# A nanobody against a bacterial oxygenase ferredoxin

The starting design is a nanobody that sits against the ferredoxin subunit of a bacterial non-heme iron oxygenase, leaning mainly on its CDR2 and CDR3 loops.

Target: MARFVKVADVGEVPPGTVKLVFVEGFPVALYNVEGQVYATDDTCTHDEASMSEGKLTGPVIKCYLHGAEYDVRTGKVLRMPAVAPLNTHAVKVEGKEIWVSLDGQGQGGGSL

Starting nanobody: QVQLVESGGSLVQPGGSLRLSCAASGRLSRFKVVGWFRQAPGKEREFVAAIYIRDGITNYADSAKGRFTLSRDNTKNTVYLQMNSLKPDDTAVYYCAALFLGRGMTPAEGRWYWGQGTQVTVSS

Predicted structure:
């Protein structure tokens, strides 16, 4: 059974933004794409850059250091130099709270 | 290759305080996260607190909030856990853990390195 941890309130992640959160010490980036919240590992697969410091355009996150791009909904690499996808994590929204599980890979985003 | 050495575990009365130390064999800047987990007899290991090394951002389990404080000393490559208002339920082996995500690694290839643990016992 998947274990969810509360990581933020919905108001902390406005549309079009990315936020760094921690799931029991593990760094995770939350993305709000038009009212849907997605989660990936915060560490760029090409380098050590924080994805939460990147630029989010629609569902595309651009790493600030070398310009790797990923689809935040799937973790898929969209632009070199990245080769490996970002791990995605399950998100659920209950009331005003955002919860993340590291146990279930890539279940898609949670509706706000 | 990575060594983490915990110290400071002791027997203490309820309401007391302890300070745990975790000394790393190399620079703390090599790690993404350093933190503390604990395991009581017959229970699963559980998260206590962690610090994101680059930014100094801390994260605490609900059981630790308001009572425990993480800090670090980069010159000694050491992370500290100050534990106040200790309760019998805090009795456990406390493990230092460090998350290493090296250049060129995927997040799935990242590894938690663990110390050997230090015993904390809260008993009258």
């Amino acid at each position: 059974m998947a274990r969810f941890v509360k990581v933020a309130d919905v108001g902390e992640v406005p549309p079009g933004t990315v936020k760094l959160v921690f799931v029991e010490g593990f760094p995770v980036a939350l993305y709000n794409v038009e009212g849907q919240v997605y989660a990936t590992d915060d560490t760029c697969t090409h380098d050590e850059a924080s994805m939460s410091e990147g630029k989010l355009t629609g569902p595309v996150i651009k790493c600030y250091l070398h310009g790797a791009e990923y689809d935040v909904r799937t973790g898929k690499v969209l632009r070199m130099p990245a080769v490996a996808p970002l791990n995605t994590h399950a998100v659920k929204v209950e009331g005003k709270e955002i919860w993340v599980s590291l146990d279930g890979q890539g279940q898609g985003g949670g509706s706000l | 290759q990575v060594q983490l050495v915990e110290s400071g575990g002791s027997l203490v009365q309820p309401g007391g305080s302890l300070r745990l130390s975790c000394a790393a064999s190399g620079r703390l800047s090599r790690f993404k996260v350093v933190g503390w987990f604990r395991q009581a007899p017959g229970k699963e290991r559980e998260f206590v607190a962690a610090i994101y090394i680059r930014d100094g951002i801390t994260n605490y389990a609900d059981s630790a909030k308001g009572r425990f404080t993480l800090s670090r000393d980069n010159t000694k490559n050491t992370v500290y856990l100050q534990m106040n208002s200790l309760k019998p339920d805090d009795t456990a082996v406390y493990y230092c853990a460090a998350l290493f995500l090296g250049r060129g690694m995927t997040p799935a290839e990242g590894r938690w390195y663990w110390g050997q643990g230090t015993q904390v016992t809260v008993s009258s």

Every structure and effect on binding here is computed, and none is measured. Residues are numbered sequentially along each chain, without an antibody numbering scheme.

The nanobody covers a hydrophobic patch on the target's strands. Its Tyr52, Ile57 and Asn59 gather around the target's Phe22, with Tyr52 also reaching Leu20, while its Val33 lies against Pro27 and its Leu99 against Phe26. Beside this patch is an acidic stretch of the target, including Asp42, Glu48 and Glu53. The nanobody's Arg54 and Asp55 both lie near that glutamate at position 53.

Each mutant is compared with the reference, the best design so far.

## D55R

D55R is predicted to stabilize the complex greatly. Asp55 holds a negative charge close to the target's Glu53, whereas arginine forms a salt bridge with it and hydrogen bonds to Ser50. The pose shifts, bringing the nanobody's Tyr52 against the target's Asp42. Turning repulsion into attraction probably explains much of the gain, and this mutant becomes the reference.

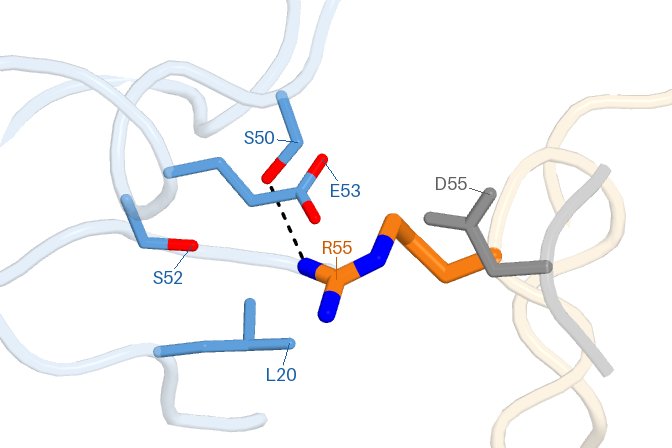
D55R near the target's Leu20, Ser50, Ser52 and Glu53, with the old side chain overlaid in gray, the new one in orange and target residues in blue. In every panel, a dashed line is a polar contact in that particular model; the text counts only contacts that most of the models share.

## Y52R

With Y52R, the complex is predicted to be strongly destabilized. Tyr52 spans the target's Leu20, Phe22 and Pro27 and hydrogen bonds to Asp42. The arginine mutant cannot be placed reliably, but a flexible, charged chain is plausibly a poor substitute for a ring on this patch.

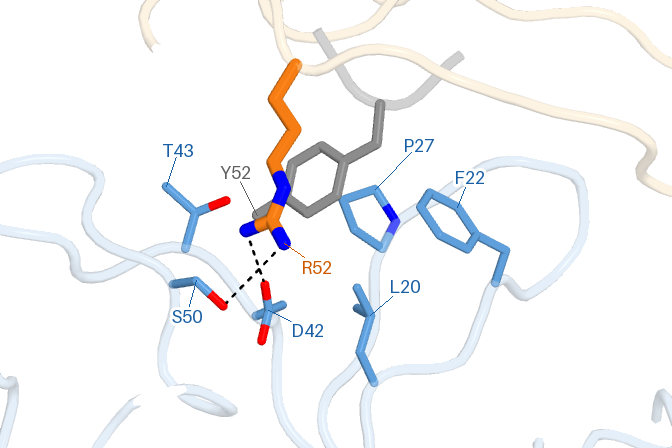
Y52R with the target's Leu20, Phe22, Pro27 and Asp42.

## I57E + R103H + T106S + P107L

Together, I57E + R103H + T106S + P107L are predicted to destabilize the complex severely. In a shifted pose, His103 reaches the target's Glu48 and Leu107 adds Pro27 and Asp41. However, Glu57 leaves Phe22 for Leu20, and Tyr52 no longer rests against Asp42. A carboxylate on the hydrophobic patch is a reasonable suspect, though the swaps cannot be separated.

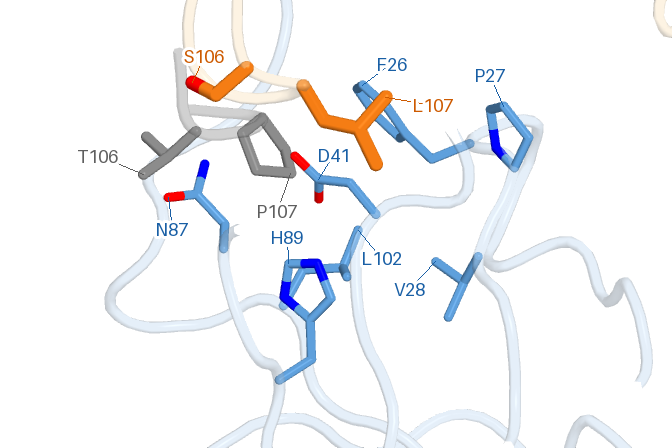
P107L and T106S near the target's Phe26, Pro27, Asp41 and Asn87.

## P107A

P107A leaves predicted stability about the same. Alanine touches the target's Phe26 as proline does, so the ring seems dispensable. The reference keeps Pro107.

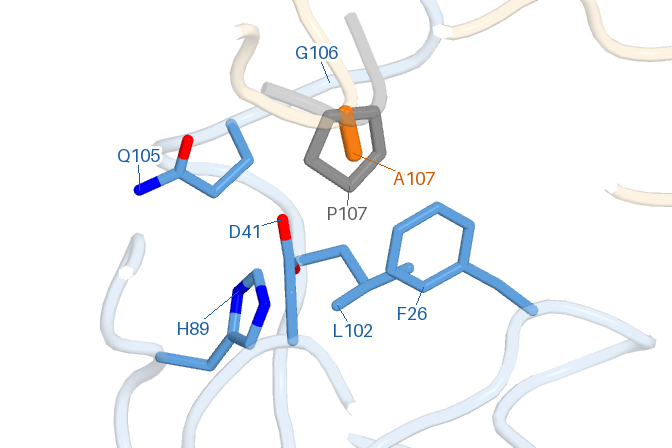
P107A beside the target's Phe26 and Asp41.

## R111Y

The R111Y swap is predicted to stabilize the complex. Neither side chain makes steady contact with the target, although the nanobody's Leu101 now meets the target's Glu48. The effect may be indirect, through the shape of CDR3, but the contacts do not settle it. Tyr111 joins Arg55 in the reference.

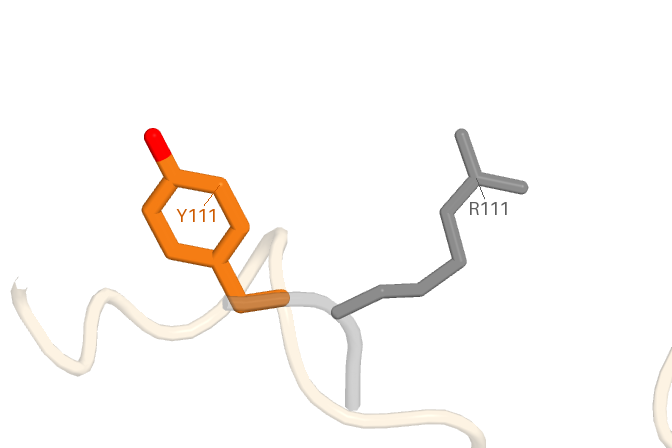
R111Y, with no target residue close enough to draw.

## E109S

E109S makes no appreciable difference to predicted stability. Both residues stay clear of the target, and the swap is not kept here.

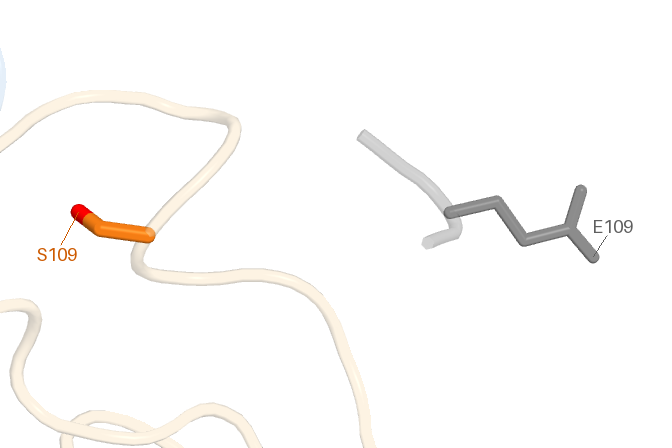
E109S in overlay, with no target residue in range.

## R54K + R55I + L101I + P107Y

A large destabilization is predicted for R54K + R55I + L101I + P107Y. Lys54 lacks the arginine's hydrogen bond to the target's Tyr64, Ile55 gives up the polar bonds to Ser50, Ser52 and Glu53, and Ile101 loses Glu48. The pose moves, and Asn59 lets go of the target's Gly25 backbone. Tyr107 gains a hydrogen bond to Thr43, apparently too little to offset these losses.

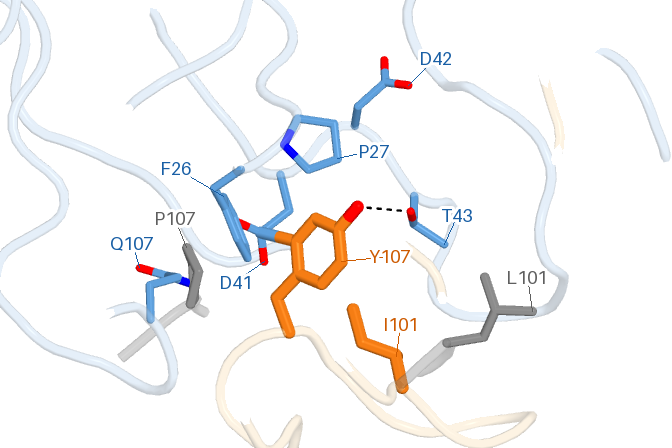
P107Y and L101I in overlay, near the target's Phe26, Asp41 and Thr43.

## N59D + L99N + G104A + P107I

N59D + L99N + G104A + P107I is predicted to destabilize the complex. Asp59 preserves the hydrogen bond to the target's Gly25, but Asn99 only grazes Phe26 and Ile107 leaves it altogether. Uncovering that ring may be the cost, although the new negative charge or Ala104 could contribute.

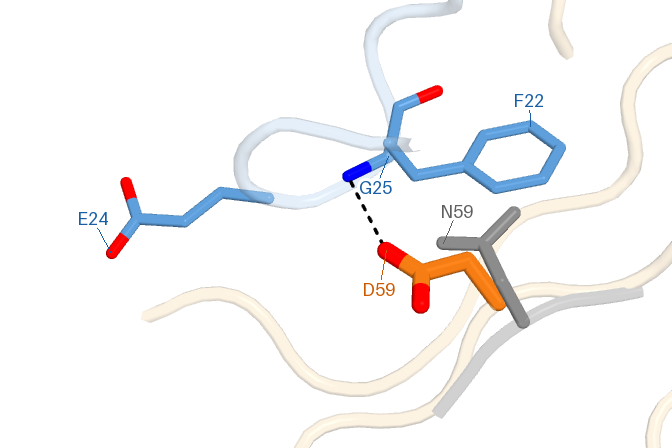
N59D beside the target's Phe22, Glu24 and Gly25.

## T106S

Predicted stability is essentially unchanged by T106S. Threonine and serine both just brush the target's Asn87, so the methyl group seems to add little. The reference stays as it is.

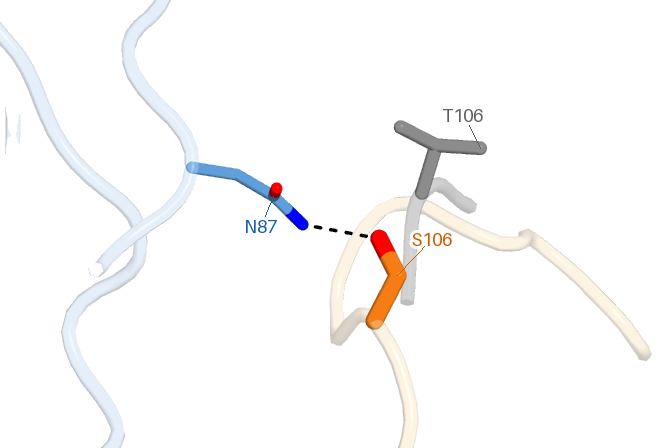
T106S in overlay, beside the target's Asn87.

## Y52W + N59Q + R103Q + G104A

The combination Y52W + N59Q + R103Q + G104A is predicted to destabilize the complex sharply. Gln59 keeps the asparagine's contacts, and positions 103 and 104 have only a faint touch on the target's Thr45 to lose. Trp52 still covers Leu20 and Phe22 but loses Pro27 and Asp42, while Arg55 loses its hydrogen bond to Ser52. New salt bridges from Lys32 and Arg54 do not rescue the shifted pose, which may reflect a poor fit for the larger ring.

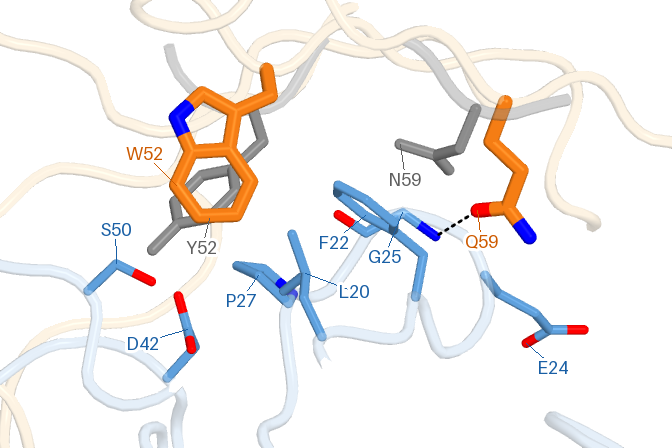
Y52W and N59Q with the target's Leu20, Phe22, Gly25, Pro27 and Asp42.

## R55N

R55N alone is predicted to destabilize the complex greatly. The short, neutral asparagine only skims the target's Leu20 and makes none of the bonds to Ser50, Ser52 and Glu53. The nanobody's Lys32 and Leu101 lose contacts too. Merely avoiding a negative charge here therefore seems insufficient, and arginine's reach and positive charge appear to matter.

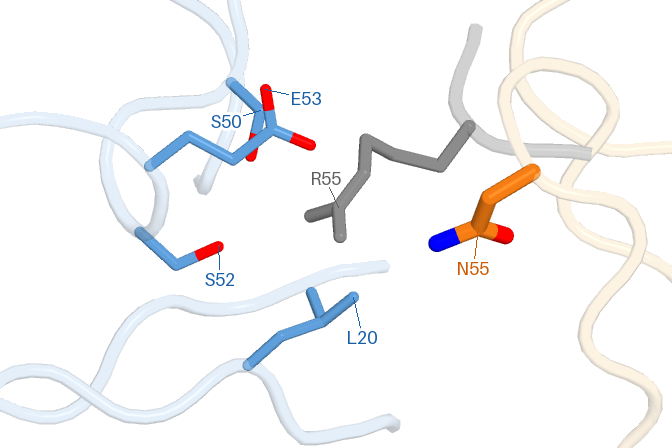
R55N with the target's Leu20, Ser50, Ser52 and Glu53.

## R54Y + N59I + R103I + T106N

For R54Y + N59I + R103I + T106N, the prediction is a heavily destabilized complex. The swaps replace residues that hydrogen bond to the target's Tyr64 and Gly25. No dependable pose emerges, so it is unclear which change matters most.

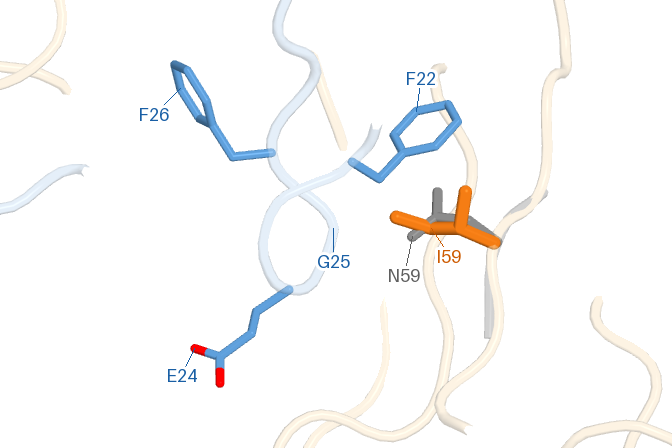
N59I overlaid on the reference pose, near the target's Phe22 and Gly25.

## Y52F

Y52F, which removes only a hydroxyl, is predicted to destabilize the complex strongly. Phenylalanine stays on the target's Leu20 and Phe22 but loses Pro27 and the hydrogen bond to Asp42, and Arg55 sits less snugly against Ser50. The hydroxyl probably fixes the ring between the hydrophobic patch and its acidic neighbor.

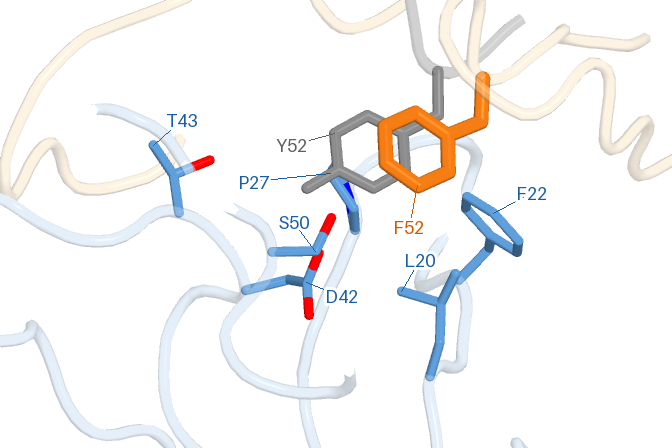
Y52F with the target's Leu20, Phe22, Pro27 and Asp42.

## N59D + L99G + G104A + P107R

N59D + L99G + G104A + P107R brings a large predicted destabilization. Its pose is too uncertain to read contacts from. Gly99 and Arg107 replace the nonpolar side chains covering the target's Phe26, which may be part of the trouble.

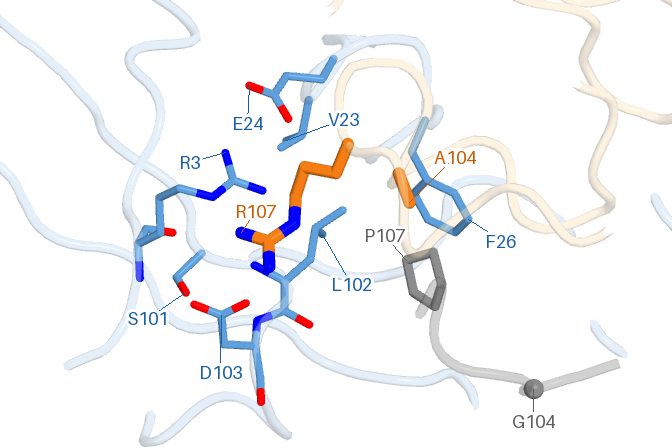
P107R and G104A overlaid on the reference pose, near the target's Glu24 and Phe26.

## Y52W + R54W + N59Y + M105L

The complex is predicted to be far less stable with Y52W + R54W + N59Y + M105L. The nanobody finds no trustworthy placement. Bulky rings now replace the CDR2 residues that hydrogen bond to the target's Asp42, Tyr64 and Gly25, so crowding and lost polar bonds are both possible causes.

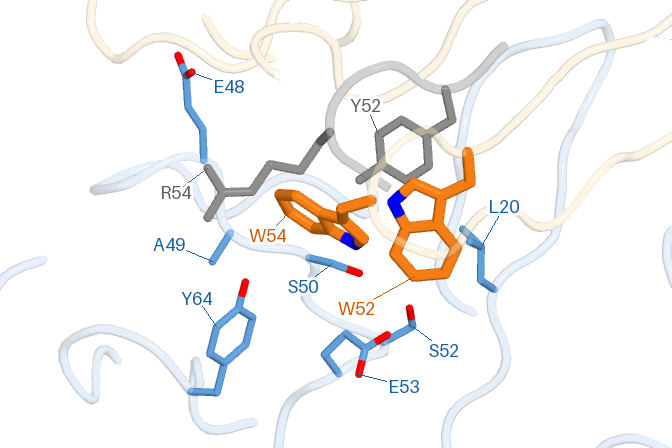
Y52W and R54W near the target's Leu20, Glu48, Glu53 and Tyr64.

## L101Y + M105S + T106S + E109S

L101Y + M105S + T106S + E109S is predicted to stabilize the complex. Tyr101 keeps the leucine's contact with the target's Glu48 and extends to Thr43. As the pose adjusts, Lys32 hydrogen bonds to Thr43 and Arg54 settles against Ala49. None of the serines touches the target steadily, and T106S and E109S are each neutral alone. That makes Tyr101 the likeliest contributor, though it is never tested separately. All four swaps enter the reference.

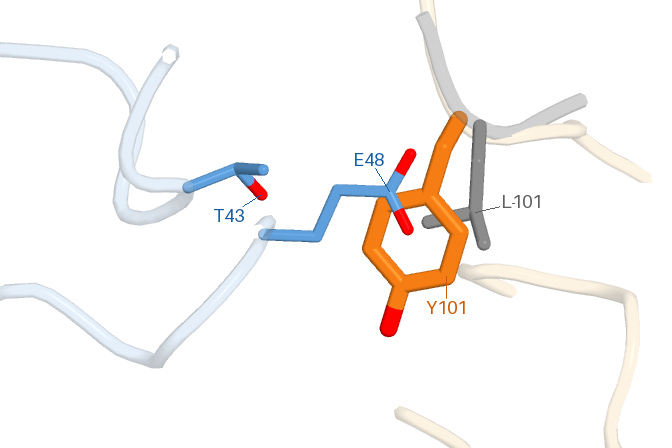
L101Y with the target's Thr43 and Glu48.

## Y52R + I57V + N59D + S106G

Y52R + I57V + N59D + S106G is predicted to destabilize the complex by a wide margin. Here Arg52 lies across the hydrophobic patch and forms a salt bridge with the target's Asp42, and Val57 stays on Phe22. Yet the pose shifts, Asp59 loses the bond to Gly25, and Lys32 loses Pro27 and Thr43. An attractive new charge pair does not seem to compensate for the disturbance around it.

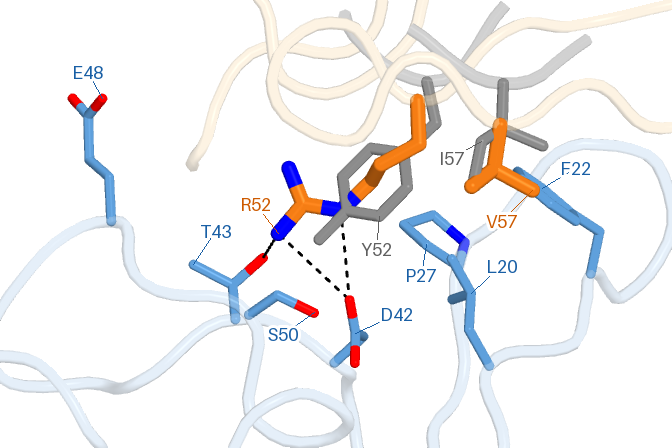
Y52R and I57V with the target's Leu20, Phe22, Pro27, Asp42 and Thr43.

## I57L

Even the conservative I57L is predicted to destabilize the complex severely. Ile57 rests on the target's Phe22, while the leucine mutant has no well-defined pose. Isoleucine's branching next to the backbone may shape that contact or the loop, but there are no new contacts to confirm this.

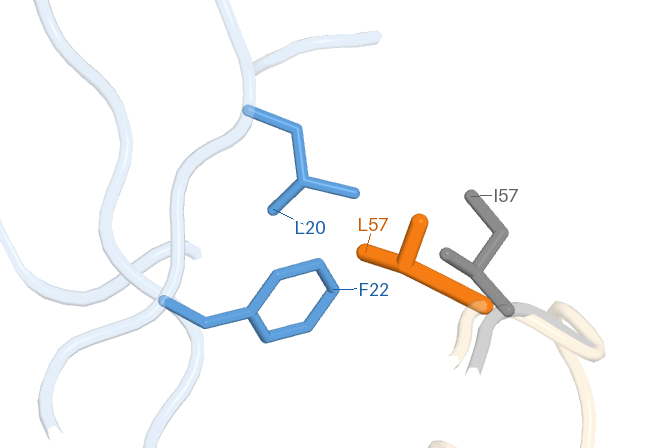
I57L overlaid on the reference pose, beside the target's Leu20 and Phe22.

## What this target wants

The best design carries D55R + L101Y + M105S + T106S + E109S + R111Y. It has a confidently modelled interface and is predicted to form a much more stable complex than the starting nanobody.

Final nanobody: QVQLVESGGSLVQPGGSLRLSCAASGRLSRFKVVGWFRQAPGKEREFVAAIYIRRGITNYADSAKGRFTLSRDNTKNTVYLQMNSLKPDDTAVYYCAALFYGRGSSPASGYWYWGQGTQVTVSS

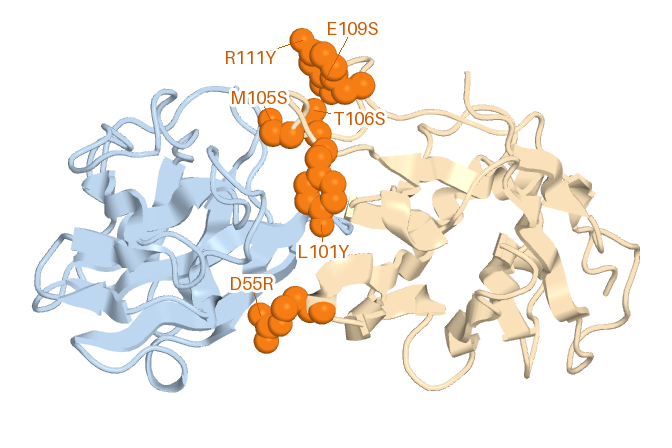
The final complex, with the target in pale blue, the nanobody in pale orange and side chains that differ from the start as orange spheres.

The predictions favor a binder that covers the hydrophobic patch and ties into the acidic surface beside it, chiefly through CDR2. Position 52 wants tyrosine, with its ring on the target's Leu20, Phe22 and Pro27 and its hydroxyl on Asp42. Position 55 wants arginine, reaching Ser50, Ser52 and Glu53, and position 57 wants isoleucine against Phe22. Arg54 and Asn59, which bond to the target's Tyr64 and Gly25, look worth keeping, although they are changed only in combinations.

In CDR3, the predictions favor nonpolar cover for the target's Phe26, from Leu99 and a small residue at 107, and probably tyrosine at 101 against Thr43 and Glu48. Tyr111 helps without steady contact, and positions 106 and 109 tolerate serine. The things to avoid are an acidic or short neutral side chain facing Glu53, bulky rings crowded into CDR2, and seemingly mild swaps at 52 or 57, where a missing hydroxyl or a moved methyl group carries a large predicted cost.